Biochemist: How does a nanobody hold a site that mixes greasy side chains, charged groups and exposed backbone? Covering the first is favorable, but the others need partners to replace their water.

Structural biologist: That is the problem posed by these helices and strands of a VRR-NUC domain-containing protein from a marine sediment metagenome. Structures and binding changes alike are computed by a model, not measured.

Biochemist: Both chains are numbered sequentially, without an antibody scheme.

Target: MAAKRKAQQQAPISEKAFQAQIVDAARALSWYVFHVYDSRRSSTGFPDLELIRGATMLRLEVKTEDGVVADEQQAYIDRLNQVKYVVADVVRPSHWDEVLDTLKRAAR

Starting nanobody: QVQLQESGGGLVQAGGSLRLSCAASERTFSDYSMGWFRQGPGKEREFAAAISWDGRSTYYADSVKGRFTISRDNDKNTVYLQMNSLKPDDTAVYYCAALNGRLNLLIRFEDGYDYWGQGTQVTVSS

This is the structural model for those sequences.
């Protein structure tokens, strides 16, 4: 018998919801947005979002606040950051102000 | 409010080395990612190197990669740029800059930096 009288009703912001928030802001700020569609959860470490404006490409791996970053994902992000004009990172809901700031300021 | 002061610039012959220092006036220095930018004669200011707030990530422009090394000492509120194998094309005013943030998304962009030093001249002669 497993009765719960008062279950926690709060859910953390989903990865999908946070991604949609980023996509909406990016489009409003004139970024071209490309989604990397992947039905597998940890296939290649390929970042979820590709954003392009001018000569700048952002590659964002979207995680929940407590989401785990696999070593392969981090290694791929590190390689992306060696490419001139490509900027990549893992972004979480607590980083929202910095993400928005990036979308406003990063450009060419 | 962060105040930044560069030092260590000067005249050096090609092939030589210099170490630049940038001292910060802020006890929360460990919250800042730090960058070095340079402006050569008749050129636009360009990114040279950066180090993340936690010191775990470093970034270099292609033109300096392998010759320059950025480091930081949070106990001294100081970031360093070790410049080896200097070339005449490295002649520039070098600026230290600070960025308050946890992400590395703006670390290579001049527009991402909120605080700037006055610059120190580096001149590399043939």
């Amino acid at each position: 018998m497993a009765a719960k009288r008062k279950a926690q009703q709060q859910a953390p912001i989903s990865e999908k919801a946070f991604q949609a928030q980023i996509v909406d802001a990016a489009r409003a700020l004139s970024w071209y947005v490309f989604h990397v569609y992947d039905s597998r959860r940890s296939s290649t470490g390929f970042p979820d979002l590709e954003l392009i404006r001018g000569a700048t490409m952002l590659r964002l791996e979207v995680k929940t606040e407590d989401g785990v970053v696999a070593d392969e994902q981090q290694a791929y992000i590190d390689r992306l950051n060696q490419v001139k004009y490509v900027v990549a990172d893992v972004v979480r809901p607590s980083h929202w102000d910095e993400v928005l700031d990036t979308l406003k300021r990063a450009a060419r | 409010q962060v105040q930044l002061q560069e030092s260590g610039g000067g005249l050096v012959q090609a092939g030589g080395s210099l170490r630049l220092s940038c001292a910060a006036s802020e006890r929360t220095f460990s919250d800042y990612s730090m960058g070095w930018f340079r402006q050569g004669p008749g050129k636009e200011r360009e990114f040279a190197a950066a180090i993340s707030w936690d010191g775990r990530s470093t970034y270099y422009a292609d033109s300096v990669k392998g010759r320059f090394t950025i480091s930081r000492d949070n106990d001294k509120n100081t970031v360093y740029l070790q410049m080896n194998s200097l070339k005449p094309d490295d002649t520039a005013v070098y600026y230290c800059a600070a960025l308050n943030g946890r992400l590395n998304l703006l670390i290579r962009f001049e527009d991402g930096y909120d605080y700037w030093g006055q610059g120190t001249q580096v001149t590399v002669s043939s």

What does p.Arg108Tyr do in the binder's CDR3 loop?

Structural biologist: Arg108 hydrogen-bonds to the backbone of target Asn81 and Val86. Replacing it is predicted to weaken binding. No reliable pose emerges, perhaps because tyrosine cannot reproduce arginine's spread of hydrogen-bond donors.

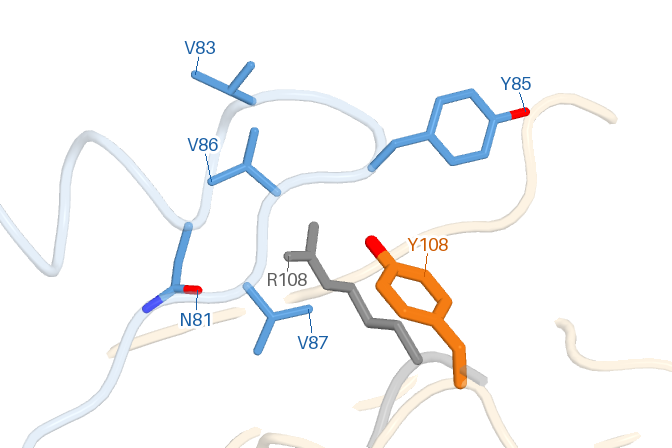
Binder p.Arg108Tyr near target Asn81 and Val86, with the old side chain gray, the new orange and target residues blue. Each close-up shows one of several predicted models, with close polar atoms joined by dashes; the text counts only contacts that most of the models share.

Biochemist: And p.Gly101Ser, p.Leu105Met and p.Tyr113Asp together?

Structural biologist: Gly101 grazes target Glu98, Tyr113 grazes target Arg105, and Leu105 rests on target Leu60, Val87, Asp89 and Thr102. The predicted effect is strongly negative. The model cannot place this variant confidently, and no single replacement can be blamed.

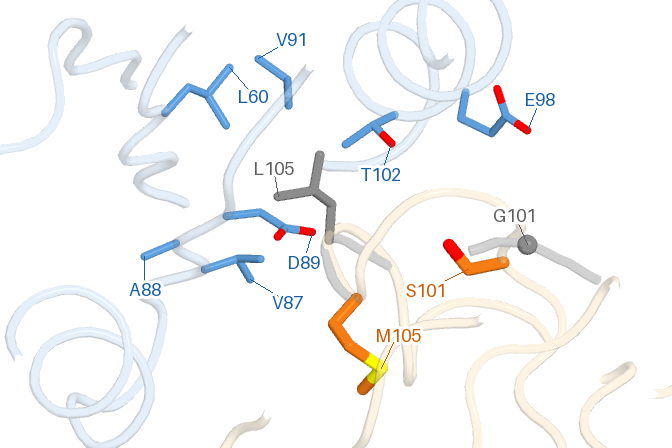
Binder p.Leu105Met and p.Gly101Ser with target Leu60, Val87 and Glu98.

Biochemist: What about p.Ser33Ala, in CDR1?

Structural biologist: Ser33 has no consistent target contact. The replacement is predicted to be harmless, with no gain either. Alanine also stays clear, so serine is retained.

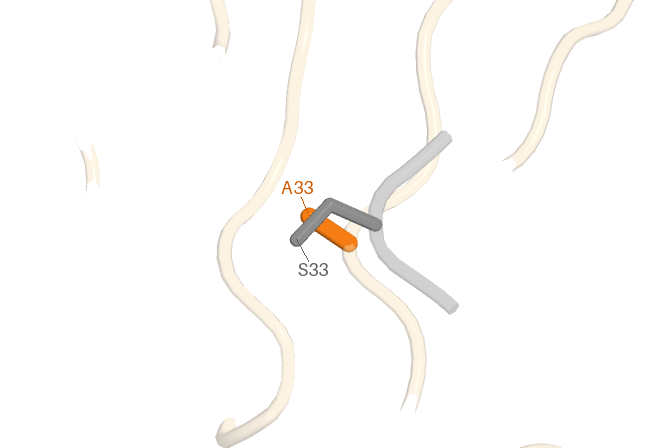
Binder p.Ser33Ala, with no target residue close enough to draw.

Biochemist: Suppose the replacement is p.Gly101Asn.

Structural biologist: Glycine only brushes target Glu98. Asparagine is predicted to strengthen binding greatly, giving the best design so far. It lies against Glu98 and hydrogen-bonds to that residue's backbone and to target Asp101, probably engaging helix surface that glycine leaves unused. Binder Leu103 loses its backbone bond to Glu98 but reaches target Val91 and Val99, while binder Arg108 bonds to target Lys84's backbone.

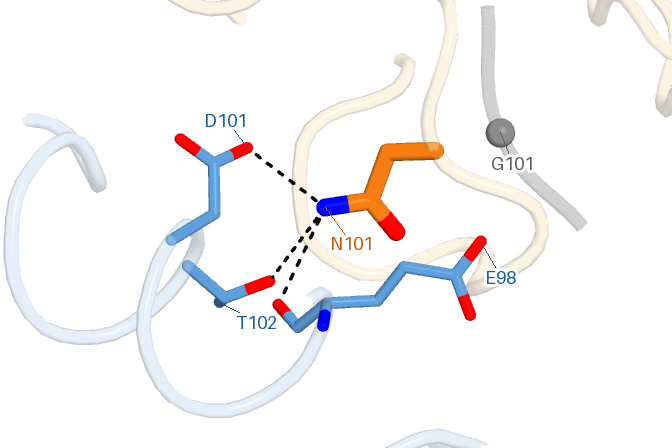
Binder p.Gly101Asn with target Glu98, Asp101 and Thr102.

Biochemist: Building on Asn101, what of p.Leu103Ile, p.Asn104Thr and p.Asp111Gln?

Structural biologist: Leu103 contacts target Val91, His95, Glu98 and Val99, while the backbones of Asn104 and Asp111 bond to target Asp89 and Arg105, respectively. The combination is predicted to be very harmful. The binder shifts: Ile103 meets target Arg105, Thr104 bonds to target Glu98, and Gln111 makes only glancing contacts. The loop seems to lose its register.

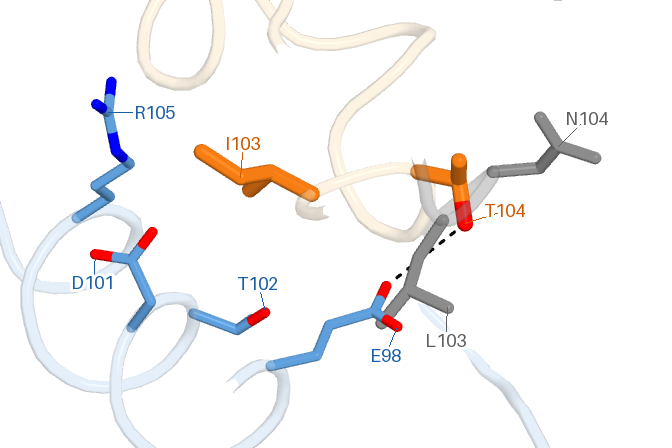
Binder p.Leu103Ile and p.Asn104Thr, with designs superimposed, near target Glu98 and Arg105.

Biochemist: How does p.Tyr113Gln fare?

Structural biologist: Tyr113 only skims target Arg105. The predicted effect is sharply negative. Glutamine skims it too, and binder Leu106 loses target Ala106, which hardly explains so much. The ring may support the loop's shape.

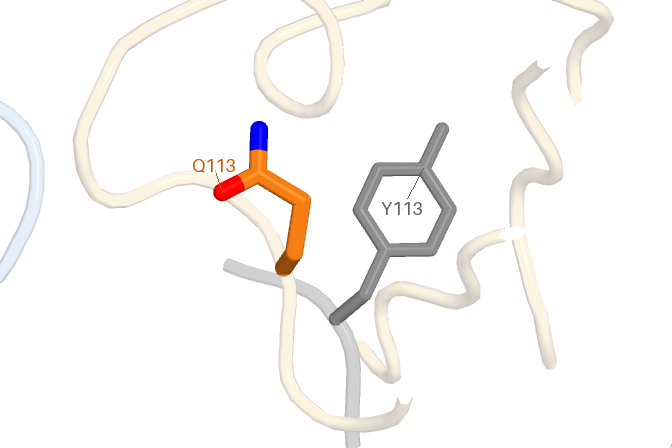
Binder p.Tyr113Gln, with no target residue within drawing range.

Biochemist: And p.Asn104Thr alone?

Structural biologist: Asn104 bonds through its backbone to target Asp89. Threonine is predicted to weaken binding substantially. Yet it keeps that bond and adds a side-chain bond to Asp89, while binder Phe109 gains contact with the target's Arg108. These contacts do not explain the loss.

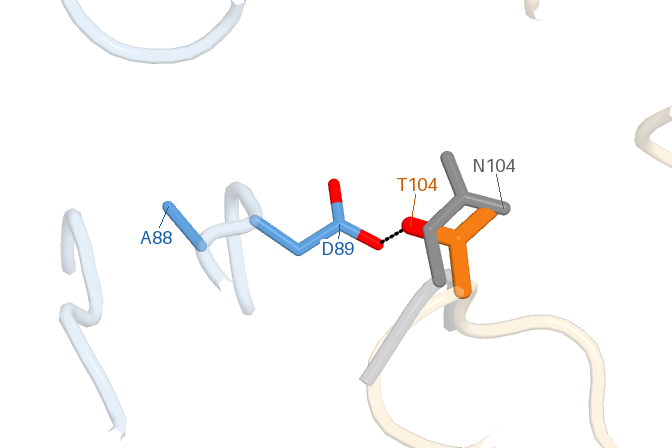
Binder p.Asn104Thr beside target Ala88 and Asp89.

Biochemist: What happens with p.Leu105Tyr?

Structural biologist: Leu105 nestles among target Leu60, Val87, Ala88, Asp89 and Thr102. Tyrosine is predicted to be very harmful. There is no dependable pose, and a rigid ring may fit this largely nonpolar patch poorly.

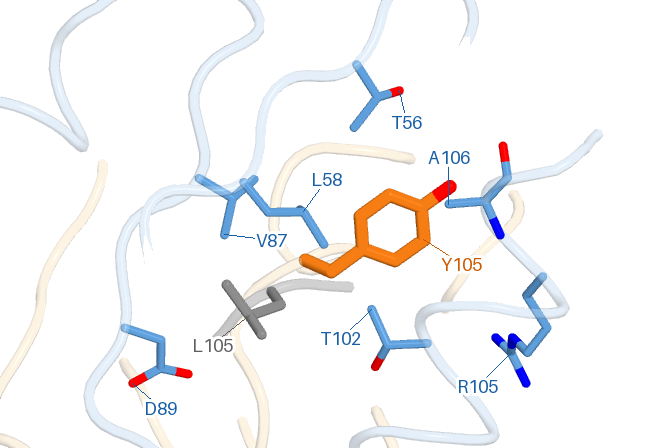
Binder p.Leu105Tyr near target Val87, Asp89 and Thr102.

Biochemist: And p.Asn101Tyr?

Structural biologist: Asn101 hydrogen-bonds to target Asp101 and the backbone of target Glu98. The predicted effect is neutral, so asparagine stays. Tyrosine lies along target Asp97, Glu98 and Asp101 and still bonds to Asp101. This position apparently accepts different shapes that combine surface contact with hydrogen bonding.

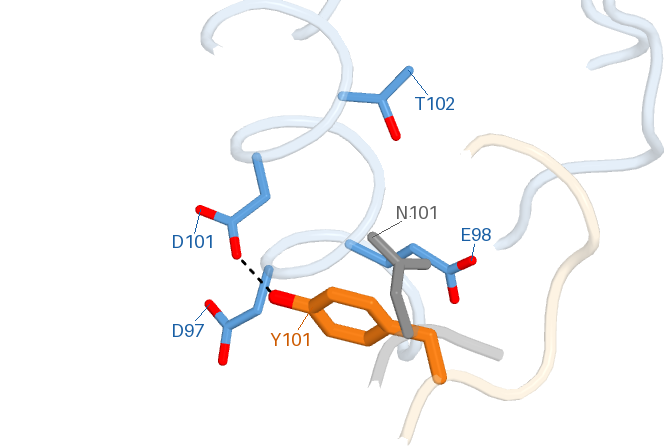
Binder p.Asn101Tyr with target Asp97, Glu98 and Asp101.

Biochemist: Take p.Arg102Asn, p.Arg108Ser and p.Tyr113Arg together.

Structural biologist: Arg102's backbone bonds to target Glu98, Arg108 bonds to the backbone of target Lys84 and Val86, and Tyr113 grazes target Arg105. This variant is predicted to weaken binding severely. Its placement is uncertain. Serine's short reach could matter, but the replacements cannot be separated.

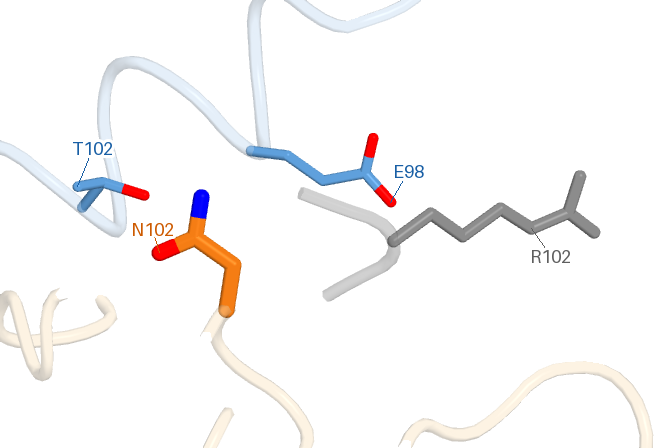
Binder p.Arg102Asn, laid onto the earlier pose, near target Glu98 and Thr102.

Biochemist: What about p.Leu106Met?

Structural biologist: Leu106 covers target Asp101, Thr102, Arg105 and Ala106. The predicted effect is strongly negative. Methionine keeps only Thr102 and Arg105, and binder Asn101 loses its hydrogen bonds to the helix. Leucine's branched shape probably helps seat the loop.

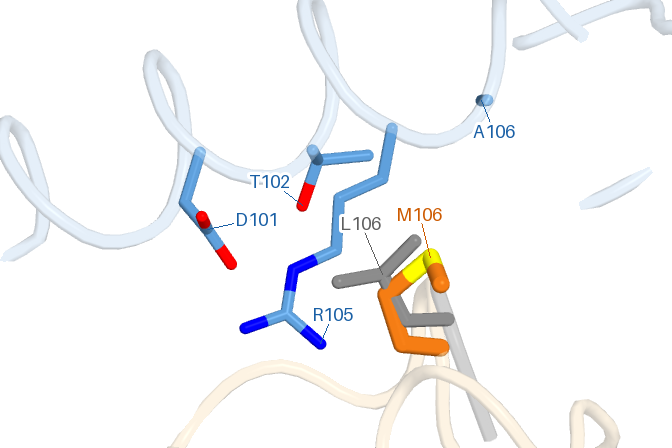
Binder p.Leu106Met with target Asp101, Thr102, Arg105 and Ala106.

Biochemist: And p.Asn101Arg with p.Leu106Ser and p.Arg108Gln?

Structural biologist: Asn101 and Leu106 hold the target helix around Asp101, while Arg108 bonds to target backbone at Lys84 and Val86. Together the replacements are predicted to be very harmful. The pose moves: Arg101 forms a salt bridge with target Asp101, Ser106 bonds to target Glu98, and Gln108 merely brushes target Val87. The new polar contacts apparently cannot repay the lost packing and backbone bonds.

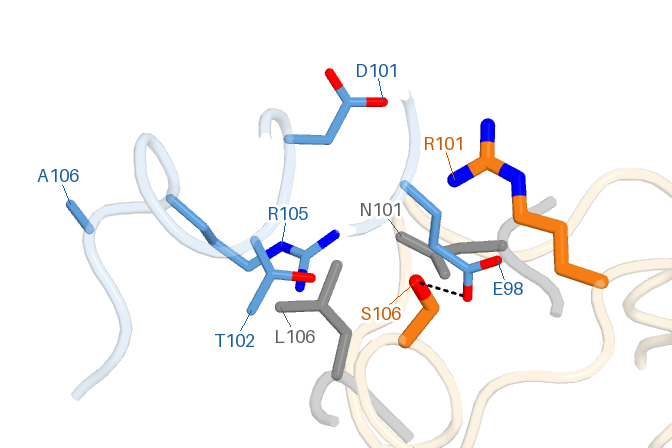
Binder p.Leu106Ser and p.Asn101Arg near target Glu98, Asp101 and Arg105.

Biochemist: Consider p.Leu106Trp, p.Phe109Glu and p.Asp114Lys.

Structural biologist: Leu106 sits on the target helix, Phe109 on target Thr56, Val87, Ala106 and Ala107, and Asp114 forms a salt bridge with target Arg105. The set is predicted to weaken binding greatly. No convincing pose remains. Added bulk, charge on a nonpolar patch and repulsion from Arg105 could each contribute.

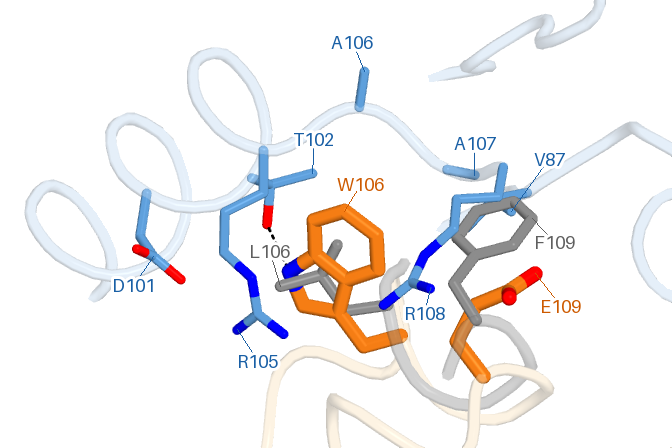
Binder p.Leu106Trp and p.Phe109Glu near target Val87, Arg105 and Ala106.

Biochemist: What does p.Arg108Tyr do with Asn101 present?

Structural biologist: Here Arg108 bonds to the backbone of target Lys84 and Val86. The predicted effect is strongly negative. Tyrosine leans on target Val87 without those bonds, again suggesting that this spot needs arginine's donors.

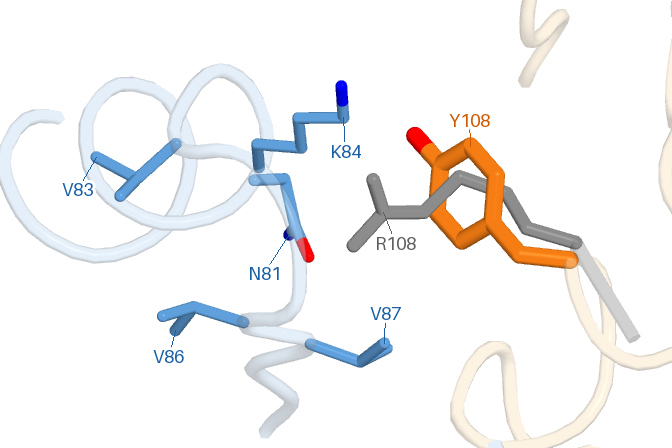
Binder p.Arg108Tyr near target Lys84, Val86 and Val87.

Biochemist: And p.Asn101His, p.Asn104Thr and p.Asp111Gln?

Structural biologist: Asn101 bonds to target Glu98 and Asp101, Asn104 to target Asp89, and Asp111 to target Arg105. The combination is predicted to be helpful and becomes the best design so far. His101 lies against Glu98 and Asp101, bonding to the latter. Thr104 bonds to Asp89 through backbone and side chain, Gln111 grazes Arg105, and binder Leu103 regains its backbone bond to Glu98. Threonine alone is predicted to be harmful, so context seems to matter, and no one replacement earns the credit.

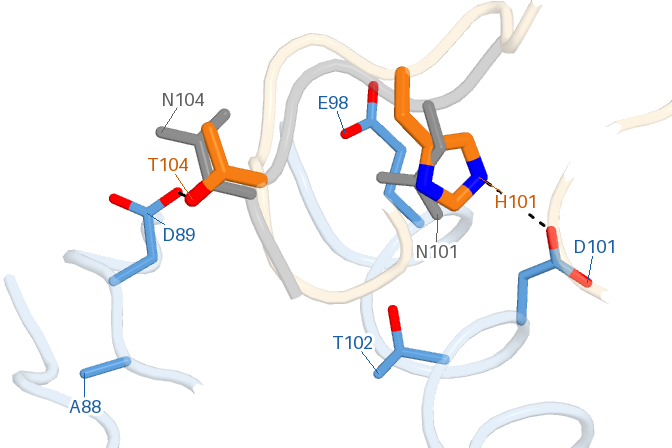
Binder p.Asn101His and p.Asn104Thr with target Asp89, Glu98 and Asp101.

Biochemist: With those carried forward, what about p.Leu105Phe?

Structural biologist: Leu105 still occupies the patch around target Leu60 and Val87. Phenylalanine is predicted to weaken binding markedly. It additionally reaches target Leu58 and Val91, but binder Leu106 loses target Asp101 and binder Phe109 loses target Ala106. The ring may prop its neighbors away from the surface.

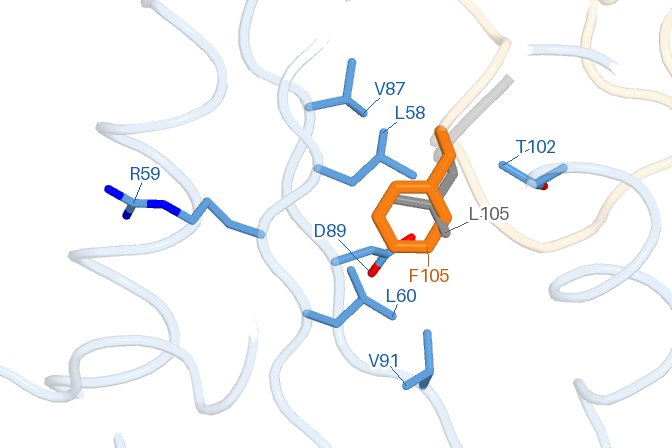
Binder p.Leu105Phe among target Leu58, Leu60, Val87 and Val91.

Biochemist: And p.Ile107Leu?

Structural biologist: Ile107 makes no persistent target contact. The predicted effect is positive, making this the best design so far. Leucine makes none either, but binder Arg108 gains a hydrogen bond to target Asn81. The benefit may be indirect, through loop shape.

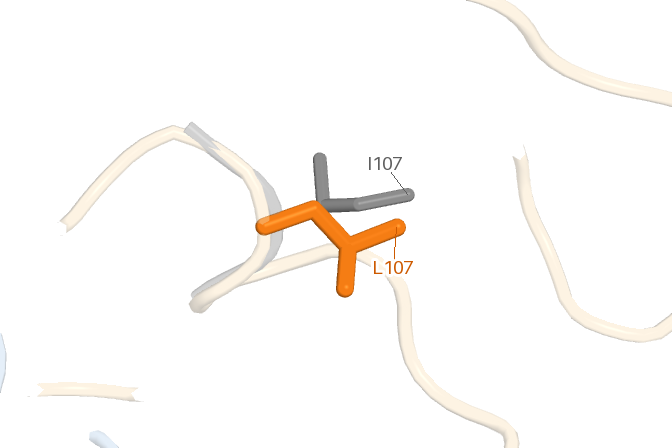
Binder p.Ile107Leu, with no target residue near enough to show.

Biochemist: Keeping Leu107, what does p.Leu103Tyr do?

Structural biologist: Leu103 rests against target Val91, His95 and Glu98, also bonding to Glu98 through its backbone. Tyrosine is predicted to be highly harmful. The model finds no trustworthy pose, possibly because the ring is too large here.

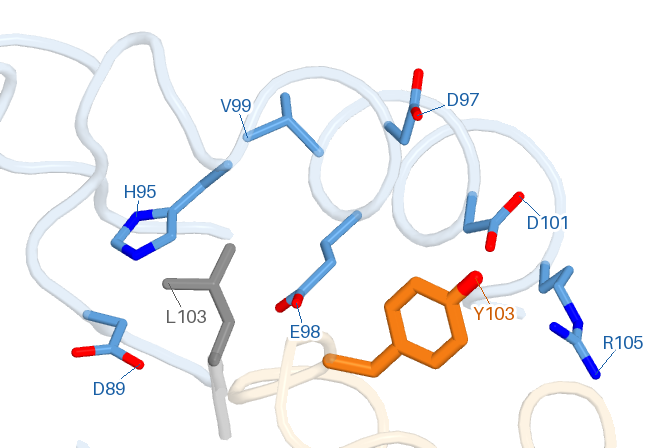
Binder p.Leu103Tyr, laid onto the earlier pose, near target His95, Glu98 and Val99.

Biochemist: And p.Arg102Lys?

Structural biologist: Arg102 bonds to target Glu98 through its backbone. Lysine is predicted to leave binding essentially unchanged, so arginine stays. The bond persists, as suits a contact that needs no particular side chain.

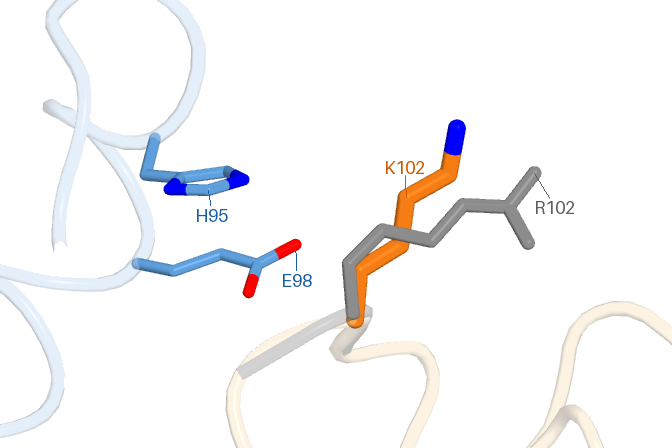
Binder p.Arg102Lys near target His95 and Glu98.

Biochemist: Which design is best overall?

Structural biologist: The one carrying p.Gly101His, p.Asn104Thr, p.Ile107Leu and p.Asp111Gln. It is predicted to bind much more strongly than the start, with a confidently modelled interface.

Its sequence: QVQLQESGGGLVQAGGSLRLSCAASERTFSDYSMGWFRQGPGKEREFAAAISWDGRSTYYADSVKGRFTISRDNDKNTVYLQMNSLKPDDTAVYYCAALNHRLTLLLRFEQGYDYWGQGTQVTVSS

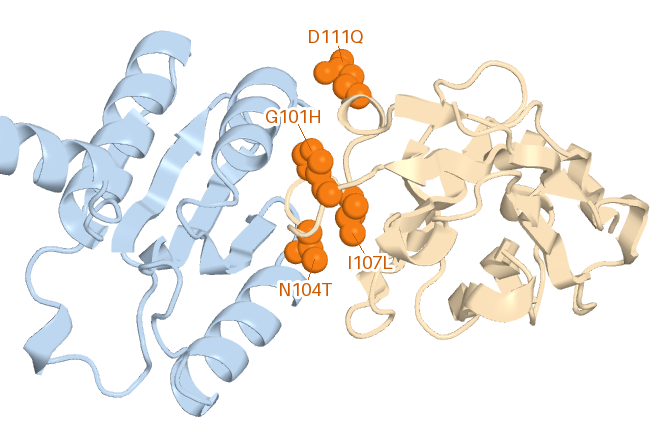
The final complex, target pale blue and binder pale orange, with side chains that differ from the start as orange spheres.

Biochemist: So what does this target want from a binder?

Structural biologist: The predictions favor an interface carried by CDR3, with leucines at binder positions 103, 105 and 106 fitted against the target's strands and helix. Binder position 101 suits a side chain that lies against target Glu98 and hydrogen-bonds to target Asp101, while binder Arg108 supplies donors to exposed target backbone. Binder Phe109 on its nonpolar patch and Asp114 opposite target Arg105 persist throughout the best designs, though neither is tested alone. Away from the main contacts, the predictions favor Leu107 and keeping Tyr113 in the binder, whereas Thr104 helps only as part of a combination, if at all. They argue against aromatic rings at binder positions 103, 105 and 108, and against methionine at 106. Extra contacts alone do not guarantee that a variant is predicted to bind more tightly.